# A Nanobody Interface on an Antibiotic Biosynthesis Monooxygenase

## The target and its site

The target is an antibiotic biosynthesis monooxygenase from Tritonibacter litoralis; the sequence used here may be one domain of it. The binder is a nanobody, a single antibody domain that reaches its target mainly through three loops, CDR1, CDR2 and CDR3. The structures are computed models, and the direction of every binding change is likewise a computational prediction that no measurement confirms.

Target sequence: MELKTTKDILLMTKTHIVAVTFKPKSEHLTAFAEAMQSVKSELPLVDGCTGVRVMTHHDDPAVFMLIEDWESADKHATHINNLVASGAWAGLENMLAEQPTSVILAHL

Starting nanobody: QVQLVESGGGSVQPGESLRLSCQASGRISRLFAVAWYRQAPGKQRELVARIFISTETKYGDSAWGRFTISRDNTRNTVYLQMTSLNVEDTAVYYCNGIHLARSPDDEGYDYWGRGTQVTVSS

Both chains are numbered sequentially from their first residue, so the nanobody numbers do not follow an antibody scheme. The site on the target lies mostly on two helical stretches, roughly T30 to L45 and H79 to M95, with H28, V46, D47 and G87 in loops. Much of it is small or nonpolar (A35, V39, A88, L92), while E34 and E42 add negative charge and H28 and H79 add polar rings.

In the starting model, CDR2 covers H28, E34, G91 and M95 of the target, F32 of CDR1 lies against A88, G91, L92 and M95, and CDR3 runs from S86 and A88 across to E42 and L45. This nanobody is the first template. Each mutant carries two changes to the current template, so an outcome belongs to the pair.

## CDR2 beside H28 and M95

The first mutant combines F52N and S54L, both in CDR2. Relative to the template, the pair is predicted to make the interaction with the target much weaker, and the template stands. In the template, binder F52 rests on target G91, and binder S54 touches target H28 and M95. The mutant has no reliably modelled placement, so its new contacts cannot be read. One plausible factor is that asparagine gives up the aromatic ring that F52 offers to G91.

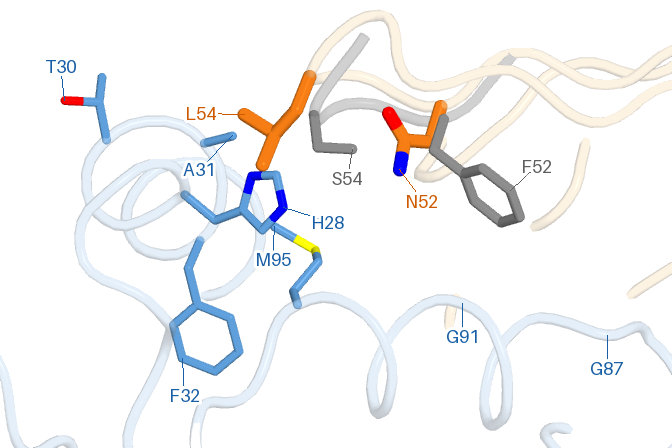
Close-up of S54L and F52N laid onto the template's pose, with the old side chains gray, the new ones orange and the target's residues, including H28, G91 and M95, blue. Throughout, dashed lines are the polar contacts of just the one model drawn; some don't hold up in repeat predictions, and the text doesn't count them.

The next mutant joins R30D in CDR1 to S54F in CDR2. With both in place, the binder is predicted to underperform the template by a wide margin, and neither change is kept. Binder R30 only grazes target S38 and S41, whereas S54 sits directly on H28 and M95. Again the model does not settle on a trustworthy pose. Phenylalanine is much larger than serine, so crowding beside H28 and M95 may contribute.

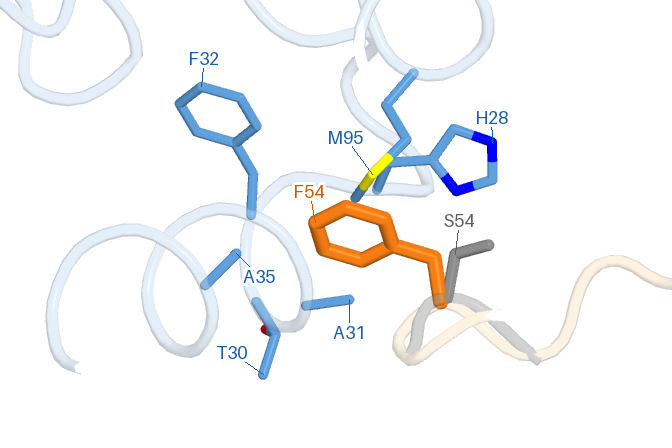
Close-up of S54F laid onto the template's pose, with the target's H28, A35 and M95 among the residues drawn.

## The arginines at the rim

R30E in CDR1 is paired with R102L in CDR3. The thing to know about this pair is that it is predicted to weaken the interaction with the target, plainly but not drastically; the template is unchanged. Binder E30 still brushes target S38 but no longer reaches S41. Binder R102 has only light contact with target E42, L45 and V46, and L102 exchanges this for firmer packing on V46. The added nonpolar contact does not rescue the pair. Glutamate also brings negative charge to a surface that already carries E42, which may be unfavorable.

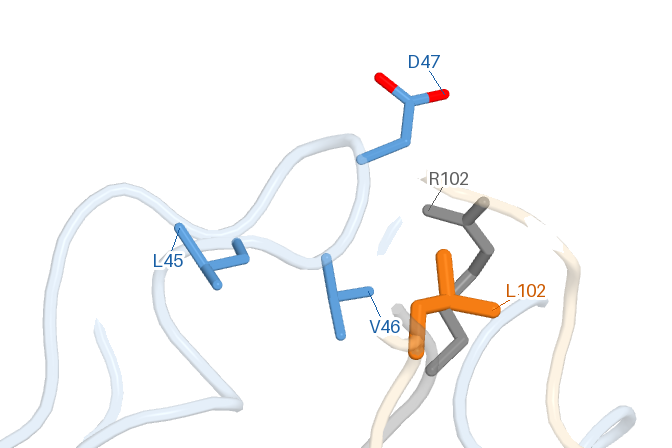
Close-up of R102L near the target's L45, V46 and D47.

## H28, V39 and the helix between them

This mutant carries E56D in CDR2 and L100F in CDR3. Relative to the template, the two changes are predicted to make the interaction with the target much weaker, so they are dropped. Binder E56 hydrogen-bonds to target H28, and binder L100 packs against target V39. Neither contact can be followed into the mutant, whose placement is uncertain. E56D keeps the negative charge and shortens the side chain, while L100F adds bulk; the larger ring may fit poorly at V39.

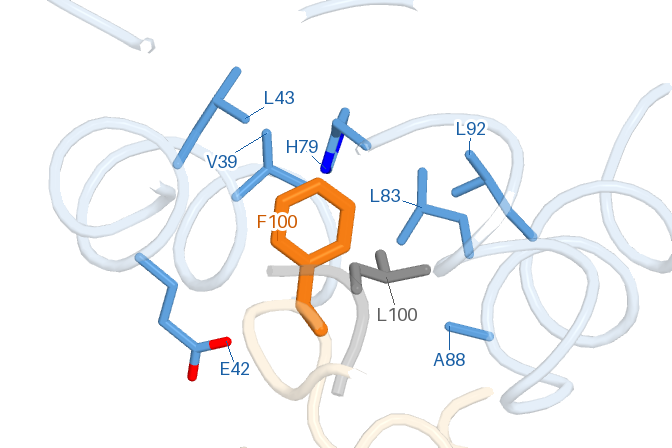
Close-up of L100F, with the target's V39, L43, L83 and A88 among the residues drawn.

I53S in CDR2 comes together with I98F in CDR3. With these changes in place, the binder is predicted to fall far short of the template, which is retained. Binder I53 packs on target E34 and A35, and binder I98 on S86 and A88. The mutant's pose is too uncertain to show what replaces them. Since S86 and A88 are small residues facing a medium-sized side chain, the bulk of phenylalanine at position 98 is one possible problem.

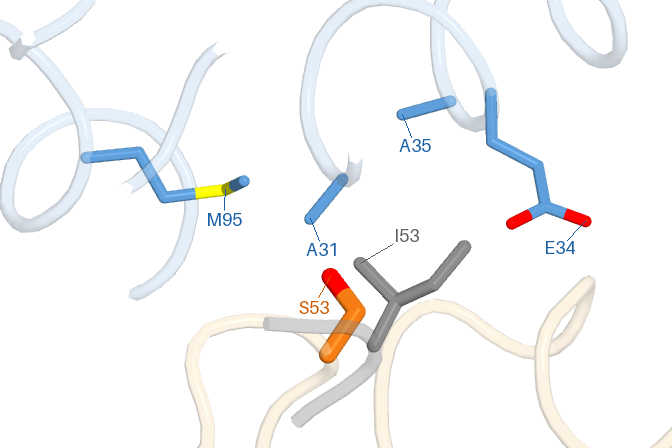
Close-up of I53S beside the target's A31, E34, A35 and M95.

## The face between E34 and E42

The next pair is R30N in CDR1 and I53G in CDR2. The thing to know about it is that it is predicted to strengthen the interaction with the target, by a plain margin, and the mutant becomes the new template. Binder R30 only skims target S38 and S41, but N30 hydrogen-bonds to target E42. Glycine at 53 gives up the isoleucine's packing on E34 and A35, keeping only a light touch on E34.

The surroundings shift too. Binder F32 now reaches target A35, F52 moves from G91 to M95, and the backbone of S54 hydrogen-bonds to E34 while its packing on H28 and M95 disappears. An uncharged polar side chain that can pair with E42 may help, although the model cannot separate R30N from I53G.

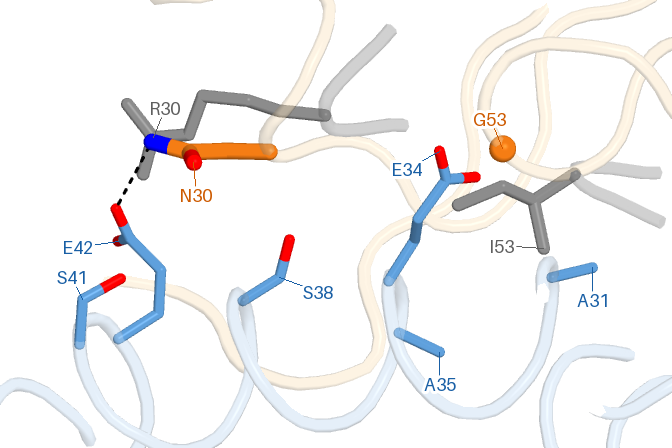
Close-up of R30N and I53G, with the target's E34, A35, S41 and E42 among the residues drawn.

From this template, F32S in CDR1 is combined with A101D in CDR3. Relative to the template, the pair is predicted to make the interaction with the target much weaker, and it is not carried forward. Binder F32 covers target A35, A88, G91, L92 and M95, while binder A101 packs on E42 and L43. No dependable pose is available for the mutant. Aspartate at 101 would place a negative charge beside the target's own E42, so repulsion is a reasonable suspicion.

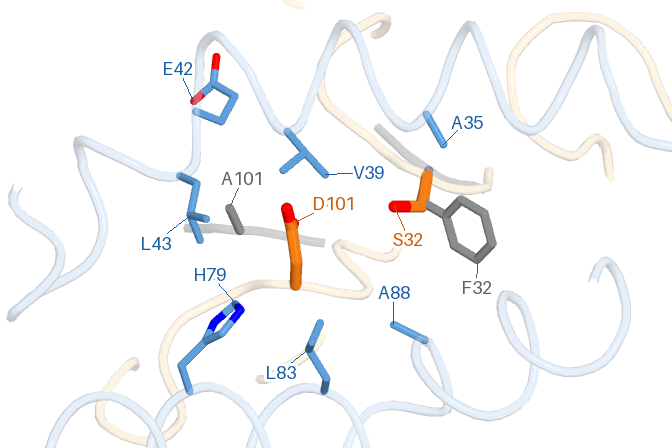
Close-up of F32S and A101D laid onto the template's pose, near the target's A35, E42, L43 and A88.

S54A and E56Q, both in CDR2, form the next mutant. With them in place, the binder is predicted to underperform the template by a large margin, so the template holds. Binder S54 hydrogen-bonds to target E34 through both its backbone and its side chain; A54 keeps no steady contact. Binder Q56 still hydrogen-bonds to target H28 and packs on it, but loses A31.

Elsewhere, N30 loses its hydrogen bond to E42, F52 swaps M95 for G91, and binder D110 leaves S86. Alanine lacks serine's hydroxyl group, which probably accounts for the lost side-chain bond to E34.

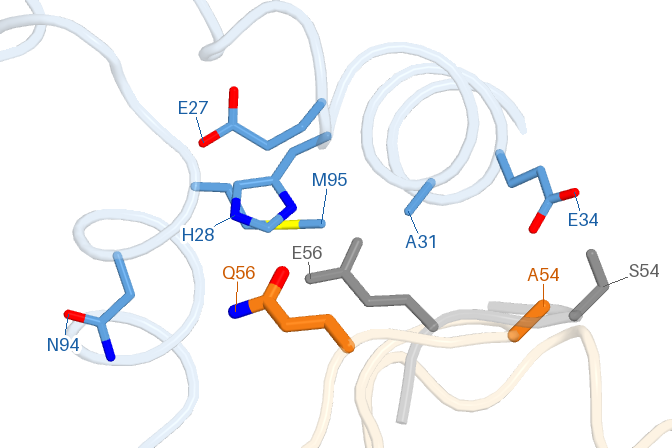
Close-up of E56Q and S54A near the target's H28, A31, E34 and N94.

## The small residues around A88

I98L and H99P sit side by side in CDR3. The thing to know about this pair is that it is predicted to strengthen the interaction with the target, again plainly, and both changes enter the template. Binder I98 packs on target A88, and L98 covers S86 as well. Position 99 lightly touches target L83 and A88 both before and after.

Binder Y109 also moves: it gains A85 and S86 but loses its hydrogen bond to H79 and its packing on H79 and L83. Leucine is the same size as isoleucine but differently branched, which may suit this shallow surface. The mixture of gains and losses does not fully explain the result.

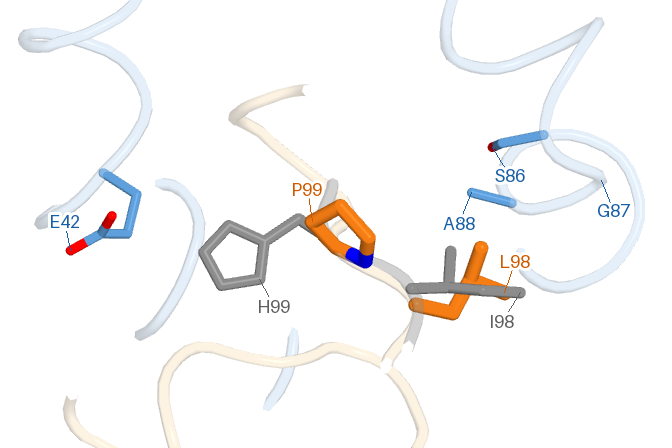
Close-up of I98L and H99P beside the target's E42, S86, G87 and A88.

F32Q in CDR1 is now tried with F52Y in CDR2. Relative to the template, these changes are predicted to make the interaction with the target much weaker, and both are set aside. Binder F32 spans target A35, A88, G91, L92 and M95, and binder F52 packs on M95. The mutant's position on the target remains unclear. Tyrosine preserves an aromatic ring at 52, whereas glutamine puts a polar side chain against a largely nonpolar patch, a likely mismatch.

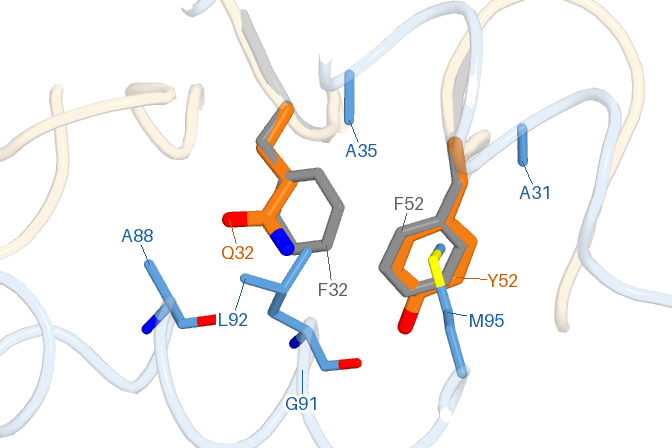
Close-up of F32Q and F52Y laid onto the template's pose, near the target's A35, A88, L92 and M95.

## From N94 across to E42

This mutant brings together E56K in CDR2 and S103R in CDR3. With both in place, the binder is predicted to outperform the template by a wide margin, and it becomes the new template. Binder E56 hydrogen-bonds to target H28 and packs on H28 and A31; K56 keeps the packing on H28, adds M95 and hydrogen-bonds to N94 instead.

Binder S103 hydrogen-bonds to target N82, whereas R103 forms a salt bridge with E42 and packs on L45. Binder T55 also gains T30, while A101 loses L43. The pairing of opposite charges between R103 and E42 is a plausible source of the gain, though E56K may share in it.

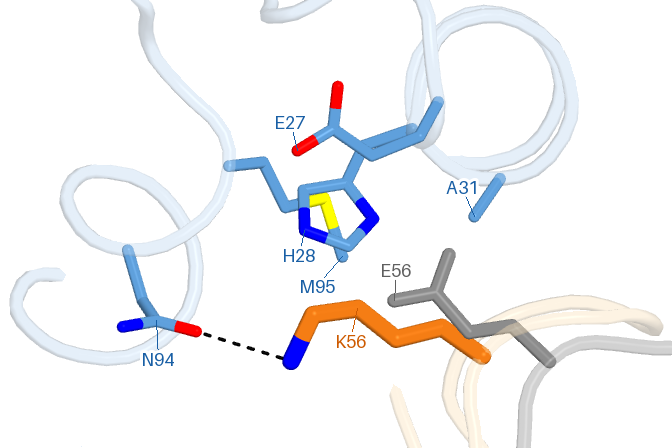
Close-up of E56K beside the target's H28, A31, N94 and M95.

F32L in CDR1 is joined by R102S in CDR3. The thing to know about this pair is that it is predicted to weaken the interaction with the target severely, leaving the template as it is. Binder F32 packs on target A35, A88, G91, L92 and M95, while binder R102 only brushes V46 and N82. The mutant's contacts cannot be assigned with confidence. Leucine remains nonpolar but lacks the broad aromatic ring, which may matter across so many neighbors.

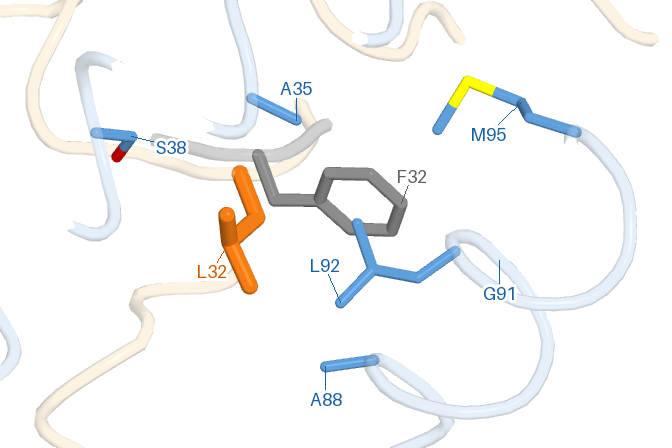
Close-up of F32L near the target's A35, A88, L92 and M95.

## The N82 to S86 stretch

T55V in CDR2 is paired with Y109N in CDR3. Relative to the template, the two changes are predicted to make the interaction with the target much weaker, and neither is adopted. Binder V55 still packs on target T30, just as T55 does. Binder Y109, by contrast, packs on target N82, A85 and S86, and N109 holds no steady contact. The backbone of binder N30 gains a hydrogen bond to S38, without evident compensation. Asparagine is smaller than tyrosine and has no ring, which fits the loss of packing.

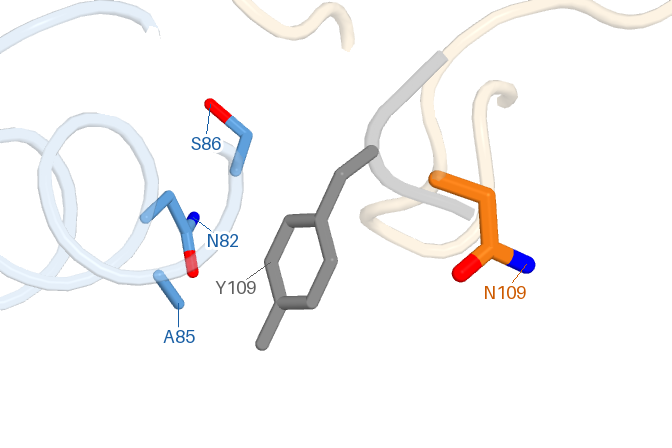
Close-up of Y109N beside the target's N82, A85 and S86.

## CDR1 and CDR3 around E42

N30R in CDR1 accompanies A101F in CDR3. With these changes, the binder is predicted to underperform the template, plainly but not drastically, so the template remains. Binder N30 hydrogen-bonds to target S41 and E42 and packs on E42; R30 merely grazes E42. Binder A101 packs only on E42, whereas F101 spreads over V39, E42, L43, V46, H79 and L83.

Binder F52 also gains G91, and Y109 gains a hydrogen bond to N82. Against this, binder R71 loses its salt bridge with E34, and L100 loses V39. The bulk of F101 may displace its neighbors, so its larger footprint need not be a net benefit.

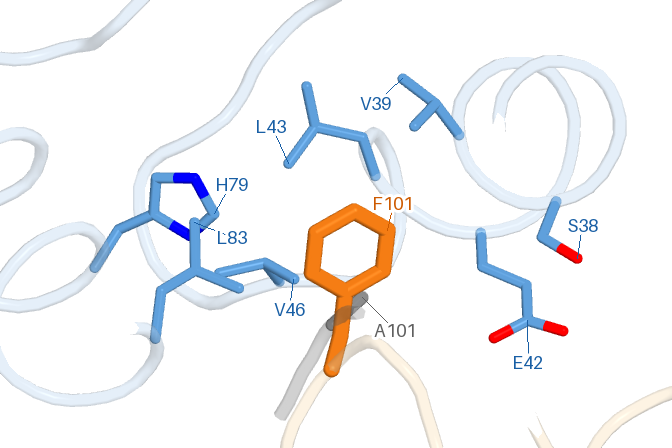
Close-up of A101F among the target's V39, E42, L43, V46 and L83.

N30F and F32W both alter CDR1. The thing to know about this pair is that it is predicted to weaken the interaction with the target by a large margin; neither joins the template. Binder F30 exchanges the polar contacts with target S41 and E42 for a faint touch on E34. The side chain of binder W32 hydrogen-bonds to the backbone of target A31 and packs on E34, A35, L92 and M95, but leaves A88 and G91.

Two salt bridges also vanish: binder R71 with E34, and binder R103 with E42. Phenylalanine cannot replace the hydrogen bonds of N30, which may be part of the cost.

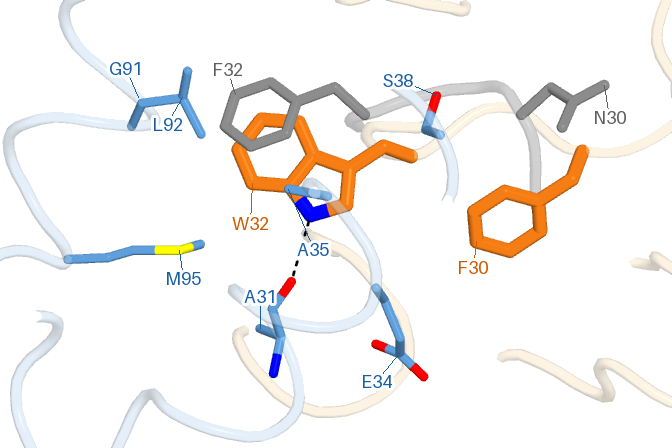
Close-up of F32W and N30F near the target's A31, E34, A35 and M95.

K56D in CDR2 appears with A101F in CDR3. Relative to the template, the pair is predicted to make the interaction with the target weaker, by a plain margin, and the template is kept. Binder K56 packs on target H28 and M95 and hydrogen-bonds to N94; D56 returns to H28 with a hydrogen bond and packs on H28 and A31. Binder F101 again covers V39, E42, L43, V46, H79 and L83.

Binder F52 gains G91 and Y109 hydrogen-bonds to N82, but N30 loses all its listed contacts with S41 and E42. Losing that polar anchor may outweigh the added nonpolar contact.

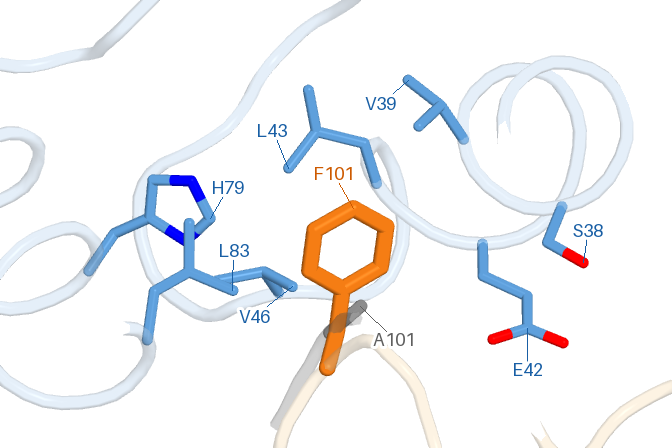
Close-up of A101F beside the target's S38, V39, E42, H79 and L83.

## The nonpolar center

F32L in CDR1 is tested with Y109V in CDR3. With both in place, the binder is predicted to fall far below the template, which does not change. Binder L32 stays on target A88, G91 and L92 but gives up A35 and M95. Binder V109 has no steady contact where Y109 packs on N82, A85 and S86. The backbone of N30 gains S38 and F52 gains G91, yet neither offsets the predicted loss. Both replacements are smaller and lack an aromatic ring, consistent with the reduced coverage.

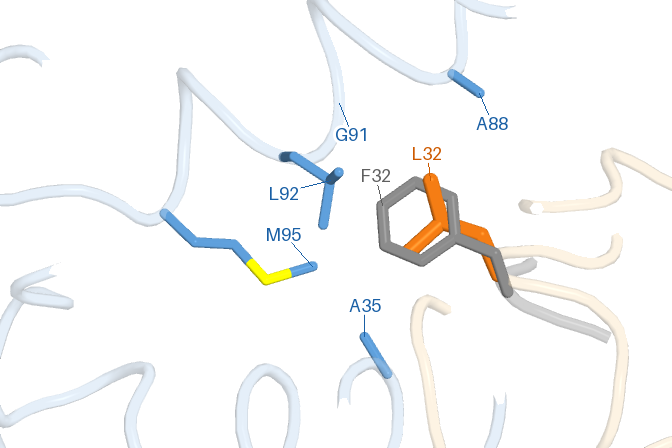
Close-up of F32L near the target's A35, A88, G91, L92 and M95.

L100N and A101L are neighbors in CDR3. The thing to know about this pair is that it is predicted to weaken the interaction with the target greatly, so the template is not updated. Binder L100 packs on target A35 and V39, and binder A101 on E42. The mutant yields no clear arrangement from which to read replacements. Asparagine is a polar substitute for a side chain that faces nonpolar A35 and V39, which may be unfavorable.

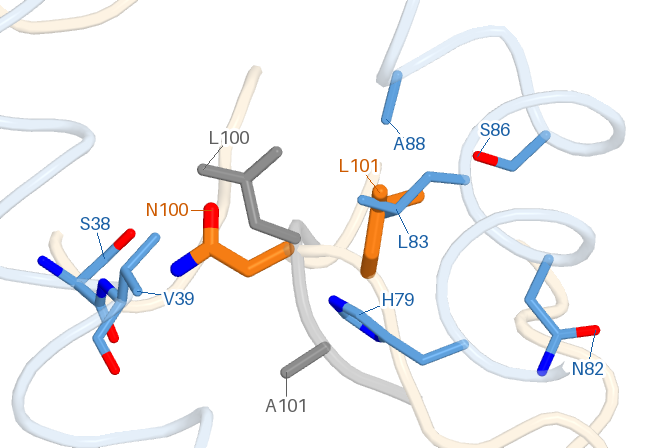
Close-up of L100N and A101L laid onto the template's pose, with the target's V39, N82, L83 and A88 among the residues drawn.

## The assembled interface

The overall best design is the template formed by E56K with S103R, which also carries R30N, I53G, I98L and H99P. It is predicted to bind far better than the starting nanobody, and its modelled interface is confident.

Best design: QVQLVESGGGSVQPGESLRLSCQASGRISNLFAVAWYRQAPGKQRELVARIFGSTKTKYGDSAWGRFTISRDNTRNTVYLQMTSLNVEDTAVYYCNGLPLARRPDDEGYDYWGRGTQVTVSS

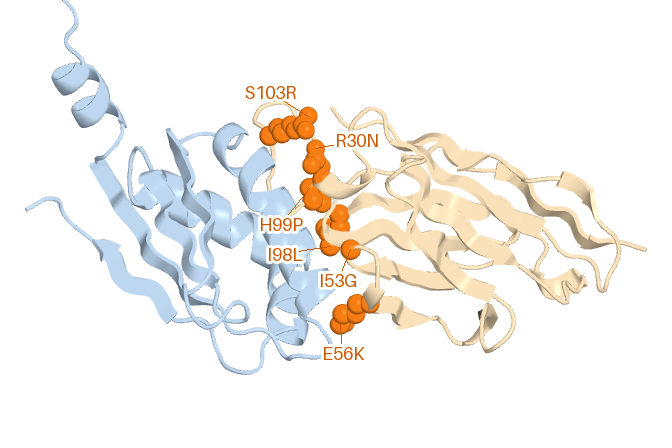
The whole complex, with the target pale blue, the binder pale orange and the side chains that differ from the start shown as orange spheres.

## What this target wants from a binder

The predictions favor a nonpolar center surrounded by well-placed polar and charged contacts. At binder position 32, phenylalanine lies across A35, A88, G91, L92 and M95, and every mutant with serine, glutamine, leucine or tryptophan there fares far worse. Each also carries a second change, so the preference is strong but not isolated. Y109 deserves similar care: asparagine and valine both lose its contacts with N82, A85 and S86. Phenylalanine at 52 is also best left alone, on thinner evidence.

In CDR3, the predictions favor medium-sized nonpolar side chains at 98 and 100, leucine in both cases, facing S86 and A88 and then A35 and V39. Position 101 appears to want something small: aspartate, leucine and phenylalanine all occur in weaker mutants, even when phenylalanine gains many contacts.

Around the acidic residues, an uncharged polar asparagine at 30 suits S41 and E42 better than the acidic, arginine or phenylalanine alternatives appear to. Arginine at 103 offers E42 an opposite charge, and serine at 54 suits E34, where alanine, leucine and phenylalanine all accompany large predicted losses. Lysine at 56 reaches N94 and M95 and is favored in its pairing with S103R. Glycine at 53 is tolerated alongside R30N, but its own effect remains unknown.

What to avoid, on these predictions, is added negative charge near E42, polar side chains against the nonpolar center, and bulk added merely to collect contacts. Because the changes always come in pairs, single changes at 30, 56, 101 and 103 would be the most informative next comparisons.